# A nanobody against an HPr family phosphocarrier protein

An arginine projects from a loop of the target, an HPr family phosphocarrier protein from Colidextribacter sp. OB.20, and meets a pair of aspartates on the starting nanobody. Binding effects here are judged by an interface score, and structures and outcomes alike are computed rather than measured.

Target sequence: MECKICQHPFFCPAFRQFIRFRKGLISMTTFEYTITAPVGIHTRYAGLLAKTAKALDSTITIGRTGSELTLATRILAIMGLNIRKGDTVSVSVDGGNEETNAGTMEWFFRNNL

Starting nanobody: QVQLVESGGGLVQAGGSLRLSCAASGFTDDIDRMRWYRQAPGKEREWVAAIDADDGKTYYADSVKGRFTISRDNAKNTVYLQMNSLKPEDTAVYYCNVVALTPSGRYLQYWGQGTQVTVSA

Predicted starting complex, target first:
Amino acid sequence: MECKICQHPFFCPAFRQFIRFRKGLISMTTFEYTITAPVGIHTRYAGLLAKTAKALDSTITIGRTGSELTLATRILAIMGLNIRKGDTVSVSVDGGNEETNAGTMEWFFRNNL
Amino acid sequence: QVQLVESGGGLVQAGGSLRLSCAASGFTDDIDRMRWYRQAPGKEREWVAAIDADDGKTYYADSVKGRFTISRDNAKNTVYLQMNSLKPEDTAVYYCNVVALTPSGRYLQYWGQGTQVTVSA
């Protein structure tokens, strides 16, 4: 698999951490993030995540890597994932300004979780 | 059974207008957002517009802003795409899409079968 973000076969520079997938008629941008916040995604940050996602023209989904996804705009659904420090989550950005909005979401995680 | 049925496609000359409709039925899930996508031959499917089910806020791809308008008729459970000032590059199959959440919190998408829009020079 060739990295379409960079041309180096062994490195993909950090400015292009996102991967586009195509499934039938849908393509989307995804990234993974390992939670560093000591208490995981607790209520305050679930609320901030939902608010951040609601403002975007992309549909944002989140789940533990390998698990079912839920909508990042829904606080109770996020809380139901029970994400803790050390858990790796997958974030998918579908539609809208995908690259820009994936950057916004990644920034949110890096600066809050 | 969930169904999304698009209509209103056709052949139109550049500068013309078309109105697409998407009739939605059979939904028991919590609808979050209704969207339009399009796919031209040999290209990836691209997002065109969206409308939030809860407050009606609308969103548009840069390529269609000012020309296309998405709207919803809640009484008929129908989503529309008004396409004005059409260009040949708008030629595509247009798909209706619904994003929903099950009661258990699981994310789902539903797709229509598409309607062809052809814009001649």

Numbering runs sequentially along each chain, without an antibody scheme. The arginine is target R74, close to L71. Elsewhere, target K54 faces CDR2 from a helix, and target D94, on a strand, hydrogen-bonds to binder R35, Y37 and Q109. All mutations are in the binder. Each variant is made from, and compared with, the best design so far, called the template.

## The arginine's loop

What happens with D32S in CDR1 and R106H in CDR3? The variant ranks far worse and has no reliable pose. In the template, D32 rests against target L71 and forms a salt bridge with R74, while R106 lies against target E68. Both mutations plausibly weaken charge complementarity, but their effects cannot be separated.

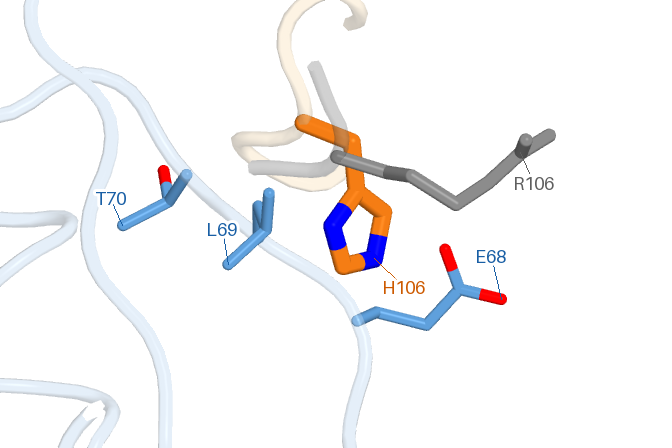
R106H on the template's pose near E68, L69 and T70, with the old side chain gray, the new one orange and target residues blue. Only one of the repeated predictions is pictured each time, with dashes for its possible hydrogen bonds; only those that persist from model to model count as bonds in the text.

How do D30P in CDR1 and Y107L in CDR3 fare? They are predicted to bind far worse, with no convincing placement. Proline cannot supply D30's salt bridge to target R74. Leucine replaces a ring that covers target T61, L69, T70 and L71, so either mutation could be responsible.

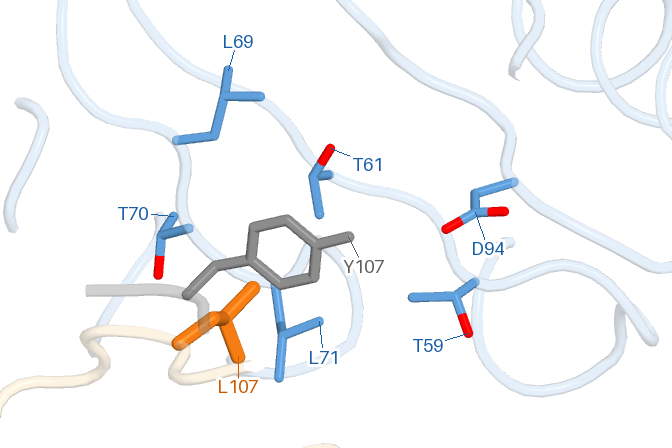
Y107L on the template's pose, near target T61 and L69 to L71.

And M34T in CDR1 with Y107A? This variant ranks better and becomes the template. Alanine gives up target T61 but keeps the backbone hydrogen bond with L69 and still touches T70 and L71, suggesting that the ring is dispensable. Position 34 has no lasting target contact before or after, and binder R45 loses target L25. The contacts do not explain the gain.

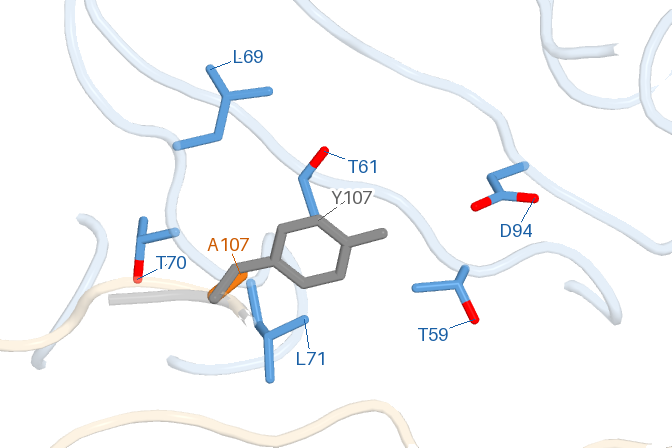
Y107A beside target T61, L69, T70 and L71.

## The charged patches and their surroundings

What follows from D32E together with D52E in CDR2? The pair is far inferior by the score, and its pose is uncertain. The template's aspartates pair with target R74 and K54, respectively. Glutamate keeps the charge but adds a methylene, so reach may matter at one or both positions.

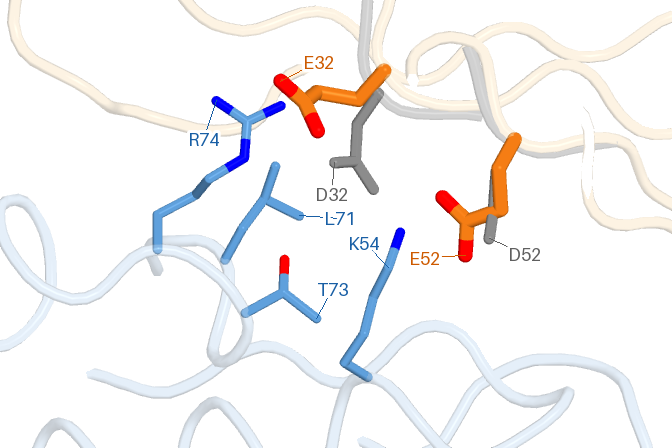
D32E and D52E on the template's pose, with target K54, L71 and R74.

How does CDR3 respond to L101V and G105A? The variant ranks far worse, and the pose shifts. The shorter valine keeps target L71 but loses R74. Position 105 trades its backbone hydrogen bond to target T70 for one to L71 and now touches R74. Binder D30 also loses its salt bridge to R74, Y37 its bond to D94 and W47 its contact with G95, so small mutations can accompany distant losses.

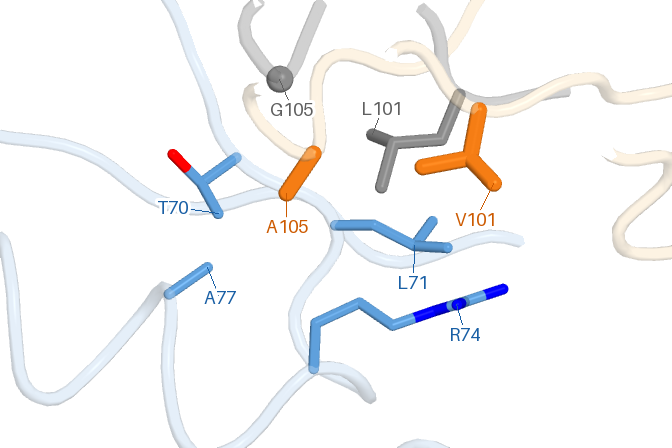
L101V and G105A near target T70, L71 and R74, with the old binder laid onto the new pose.

What about D52Y with A100L in CDR3? These are expected to hurt greatly, and no dependable pose emerges. Tyrosine removes a charge that pairs with target K54. A100 only grazes target L71, and leucine there might crowd the loop.

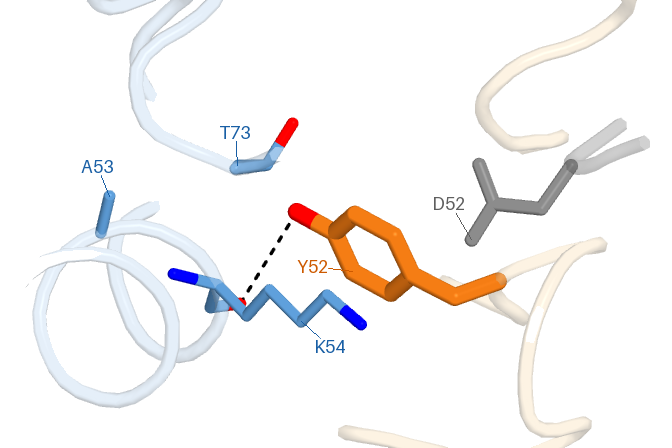
D52Y near target A53, K54 and T73.

What do D32I and, in CDR2, K57F bring? Predicted binding is far worse, with the placement unresolved. Isoleucine could in principle lie against target L71, but it cannot pair with R74. K57 only brushes target A55, so phenylalanine may find little surface to cover.

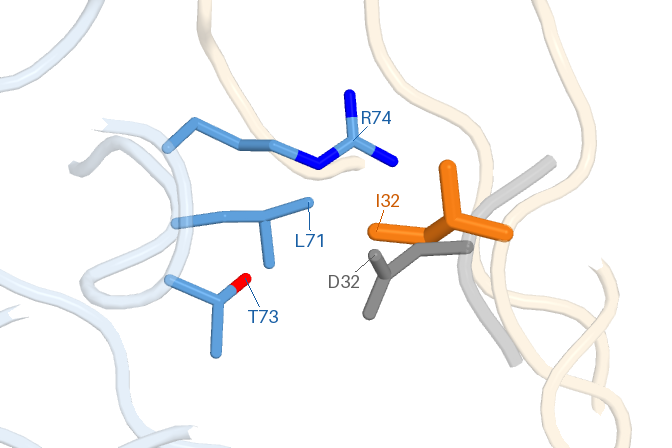
D32I on the template's pose, beside target L71, T73 and R74.

Where do R33S in CDR1 and D55T in CDR2 lead? They rank far worse and yield no trustworthy pose. R33 hydrogen-bonds to the target backbone around S58, which serine is probably too short to reach. D55 hardly meets target K54 in this template, though losing a nearby negative charge could still matter.

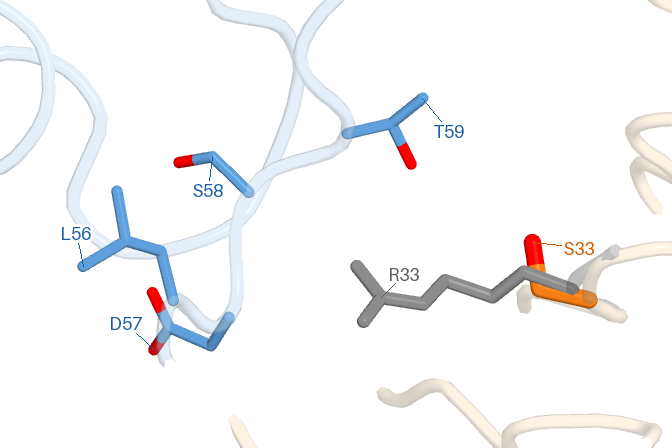
R33S on the template's pose, near target L56 to T59.

## The rim beside the lysine

How do K57R and, in CDR3, P103S compare? The variant is superior by the score, and both mutations are carried forward. R57 keeps the positive charge and skims target K54 as well as A55, while position 103 has no persistent contact in either form. In the framework, Y37 gains target I26 and R45 regains L25. A subtle settling of the binder is possible, but neither mutation can be credited alone.

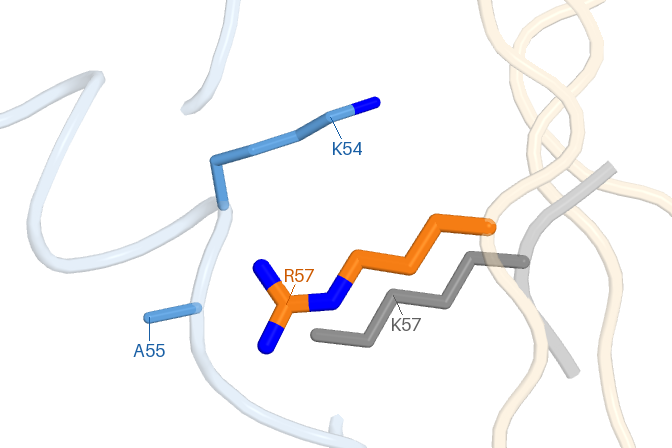
K57R beside target K54 and A55.

What comes of D55Y and Y59M, both in CDR2? They rank worse. In the current template D55 forms a salt bridge with target K54, whereas Y55 has no stable contact. Y59 hydrogen-bonds to the K54 backbone and covers target L56 and D57, and methionine keeps only D57. Binder R57 gains bonds to the K54 and A55 backbone, apparently too little compensation, especially as Y37 loses target I26 and E44 its salt bridge to target R20.

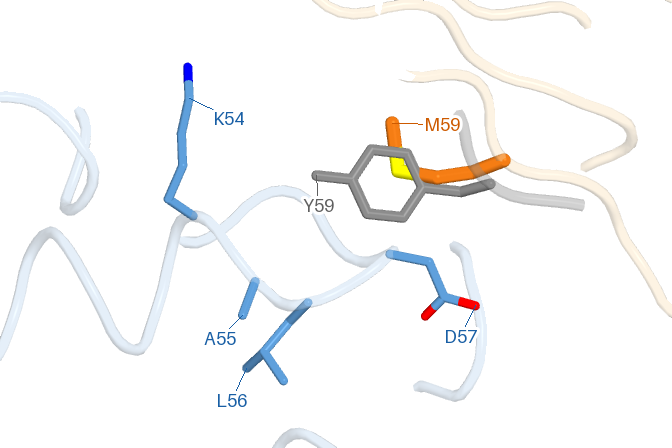
Y59M near target K54, A55, L56 and D57.

## The CDR loops around the leucine

What is the effect of D32W and R33Q in CDR1? The variant is predicted to bind far worse and cannot be placed with confidence. Tryptophan puts a large neutral ring where aspartate pairs with target R74. Glutamine can donate hydrogen bonds, but may fall short of the target S58 backbone that R33 reaches.

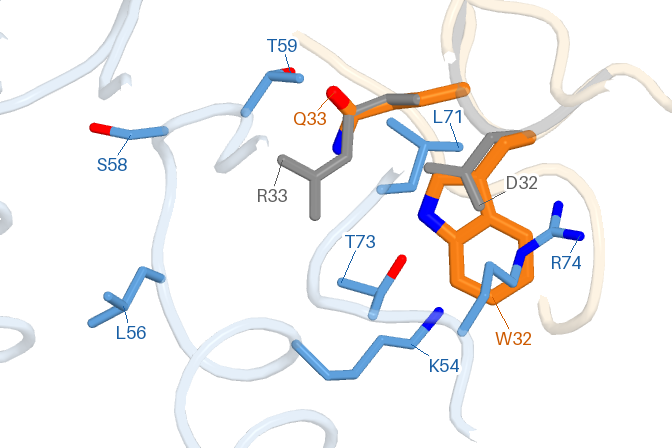
D32W and R33Q on the template's pose, near target S58, L71 and R74.

What if T34E accompanies A107Y, the return of the starting tyrosine? The result is inferior by the score. The ring recovers target T61 and keeps the L69 backbone bond, but binder Y59 loses its hold on target K54 and L56. E34 makes no regular target contact. This position usually points into a nanobody's core, where a charge could be costly.

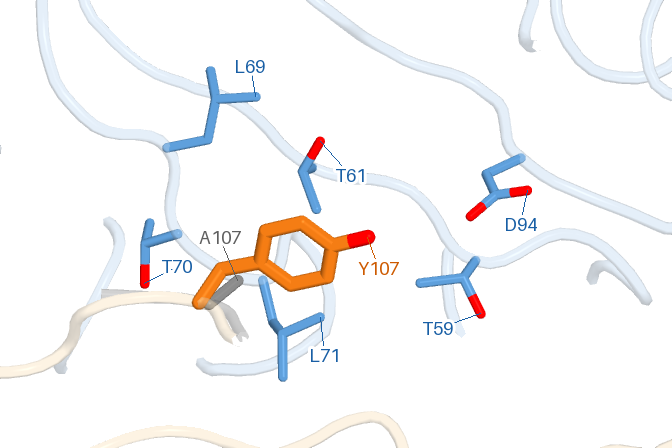
A107Y beside target T61 and L69 to L71.

How does D32W do alongside D30E? It ranks far worse, without a credible pose. Both aspartates that pair with target R74 are altered, one lengthened and the other replaced by a bulky ring. Since D32W also fares badly with R33Q, this says little about glutamate at 30.

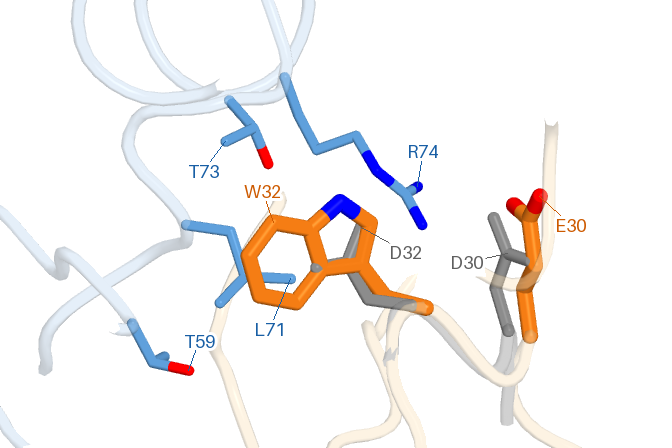
D30E and D32W on the template's pose, near target L71 and R74.

What do D52K and L101E do? They are expected to hurt severely, and the pose is undetermined. Lysine replaces the salt bridge to target K54 with a likely repulsion. Glutamate at 101 might seem to suit R74, but it removes a leucine that lies against both that arginine and the nonpolar target L71.

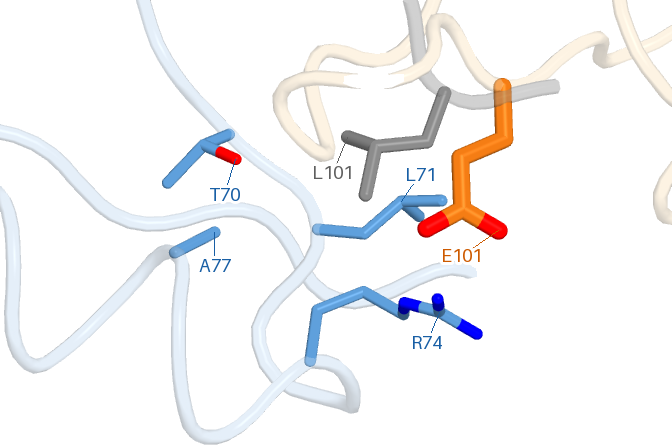
L101E near target T70, L71, R74 and A77.

How does D32G fare with G105D? The variant ranks worse. G32 loses the salt bridge and only grazes target L71 and R74, yet a pose survives, so that bridge is not strictly needed for docking. D105 keeps the backbone bond to target T70 and adds contact with A77, and binder R33 gains a bond to target T59. Against this, A107 loses target L71, Y37 loses I26 and E44 loses R20.

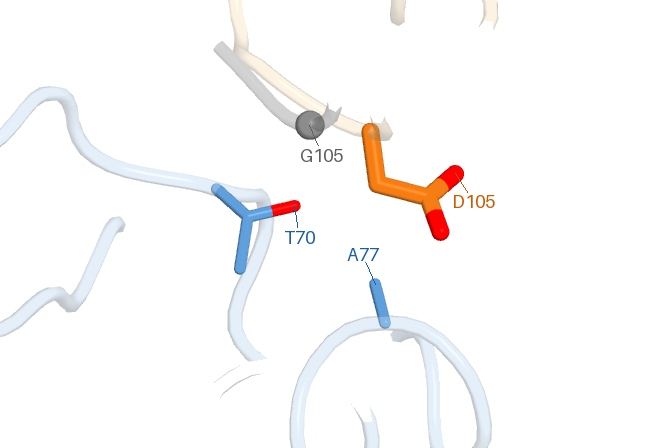
G105D near target T70 and A77, with the old binder laid onto the new pose.

And A107Y paired with T102S in CDR3? Predicted binding is worse. Position 102 has no sustained target contact either way, and tyrosine again adds target T61. Binder E44 gains target S27 and W111 gains L25, but R35 loses its bond to the D94 backbone, W47 its contact with D57 and Y59 its bond to the K54 backbone. Both A107Y variants lose that last bond, hinting that the ring disturbs the fit elsewhere, although it is never tested alone.

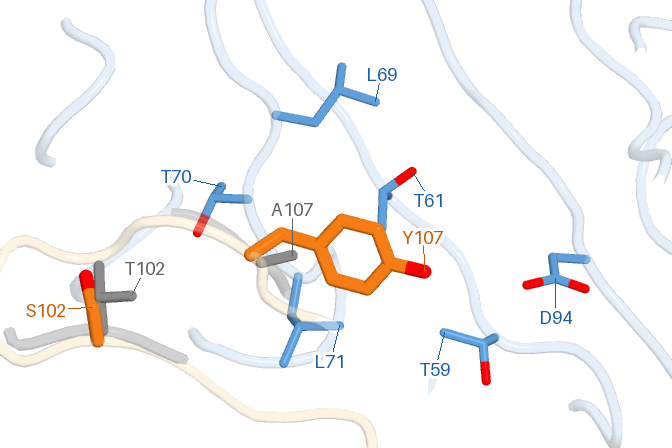
A107Y and T102S near target T61, L69, T70 and L71.

What results from Y59E with A107T? The variant is far inferior by the score and has no well-defined pose. Glutamate replaces the ring lying over target L56 and D57, and may repel that aspartate. Threonine adds a branch where alanine fits against target T70 and L71, so either could contribute.

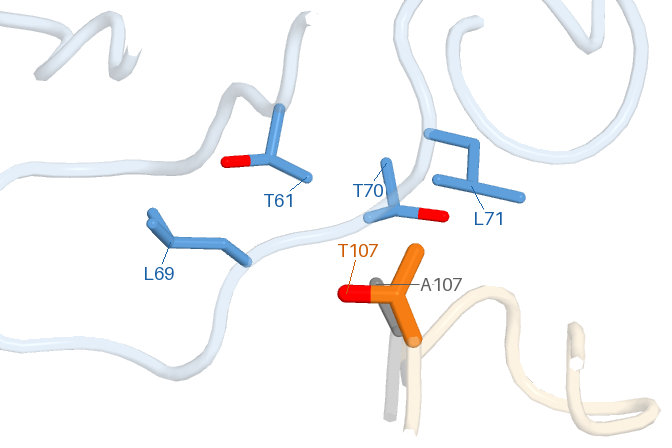
A107T on the template's pose, beside target T61 and L69 to L71.

## What this target wants

The best design overall carries M34T, K57R, P103S and Y107A. It ranks better than the start, and its interface is predicted with confidence.

Final nanobody: QVQLVESGGGLVQAGGSLRLSCAASGFTDDIDRTRWYRQAPGKEREWVAAIDADDGRTYYADSVKGRFTISRDNAKNTVYLQMNSLKPEDTAVYYCNVVALTSSGRALQYWGQGTQVTVSA

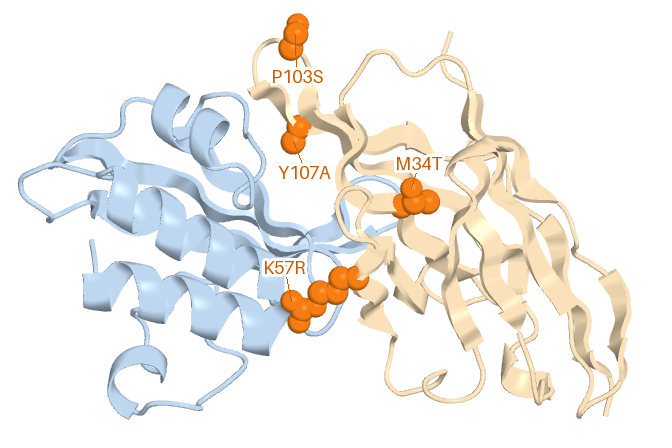
The final complex, with the target pale blue, the binder pale orange and side chains that differ from the start as orange spheres.

Because the mutations come in pairs, advice on any single position is an inference. The predictions favor short acidic side chains facing the target's positive charges: binder D30 and D32 for R74, and D52, D54 and D55 for K54. They also favor the long R33 for the target S58 backbone, and the aromatic Y59 over target L56 and D57.

Along the target's L69 to L71 stretch, they favor nonpolar V99 and L101, glycine at 105 and a small alanine at 107, with the backbone supplying the hydrogen bonds. R106 pairs with target E68.

Other contacts are never mutated, so their importance is untested. Binder R35, Y37 and Q109 bond to target D94, and E44 pairs with target R20 and R22. R45 and W111 cover target I26, and W47 lies over target D57, G95 and G96.

The predictions argue against replacing D32 or D52, even with glutamate, against shortening R33, and against shortening or charging L101. They also discourage giving up the ring at 59 or enlarging 107, where touching more of the target does not bring a better rank.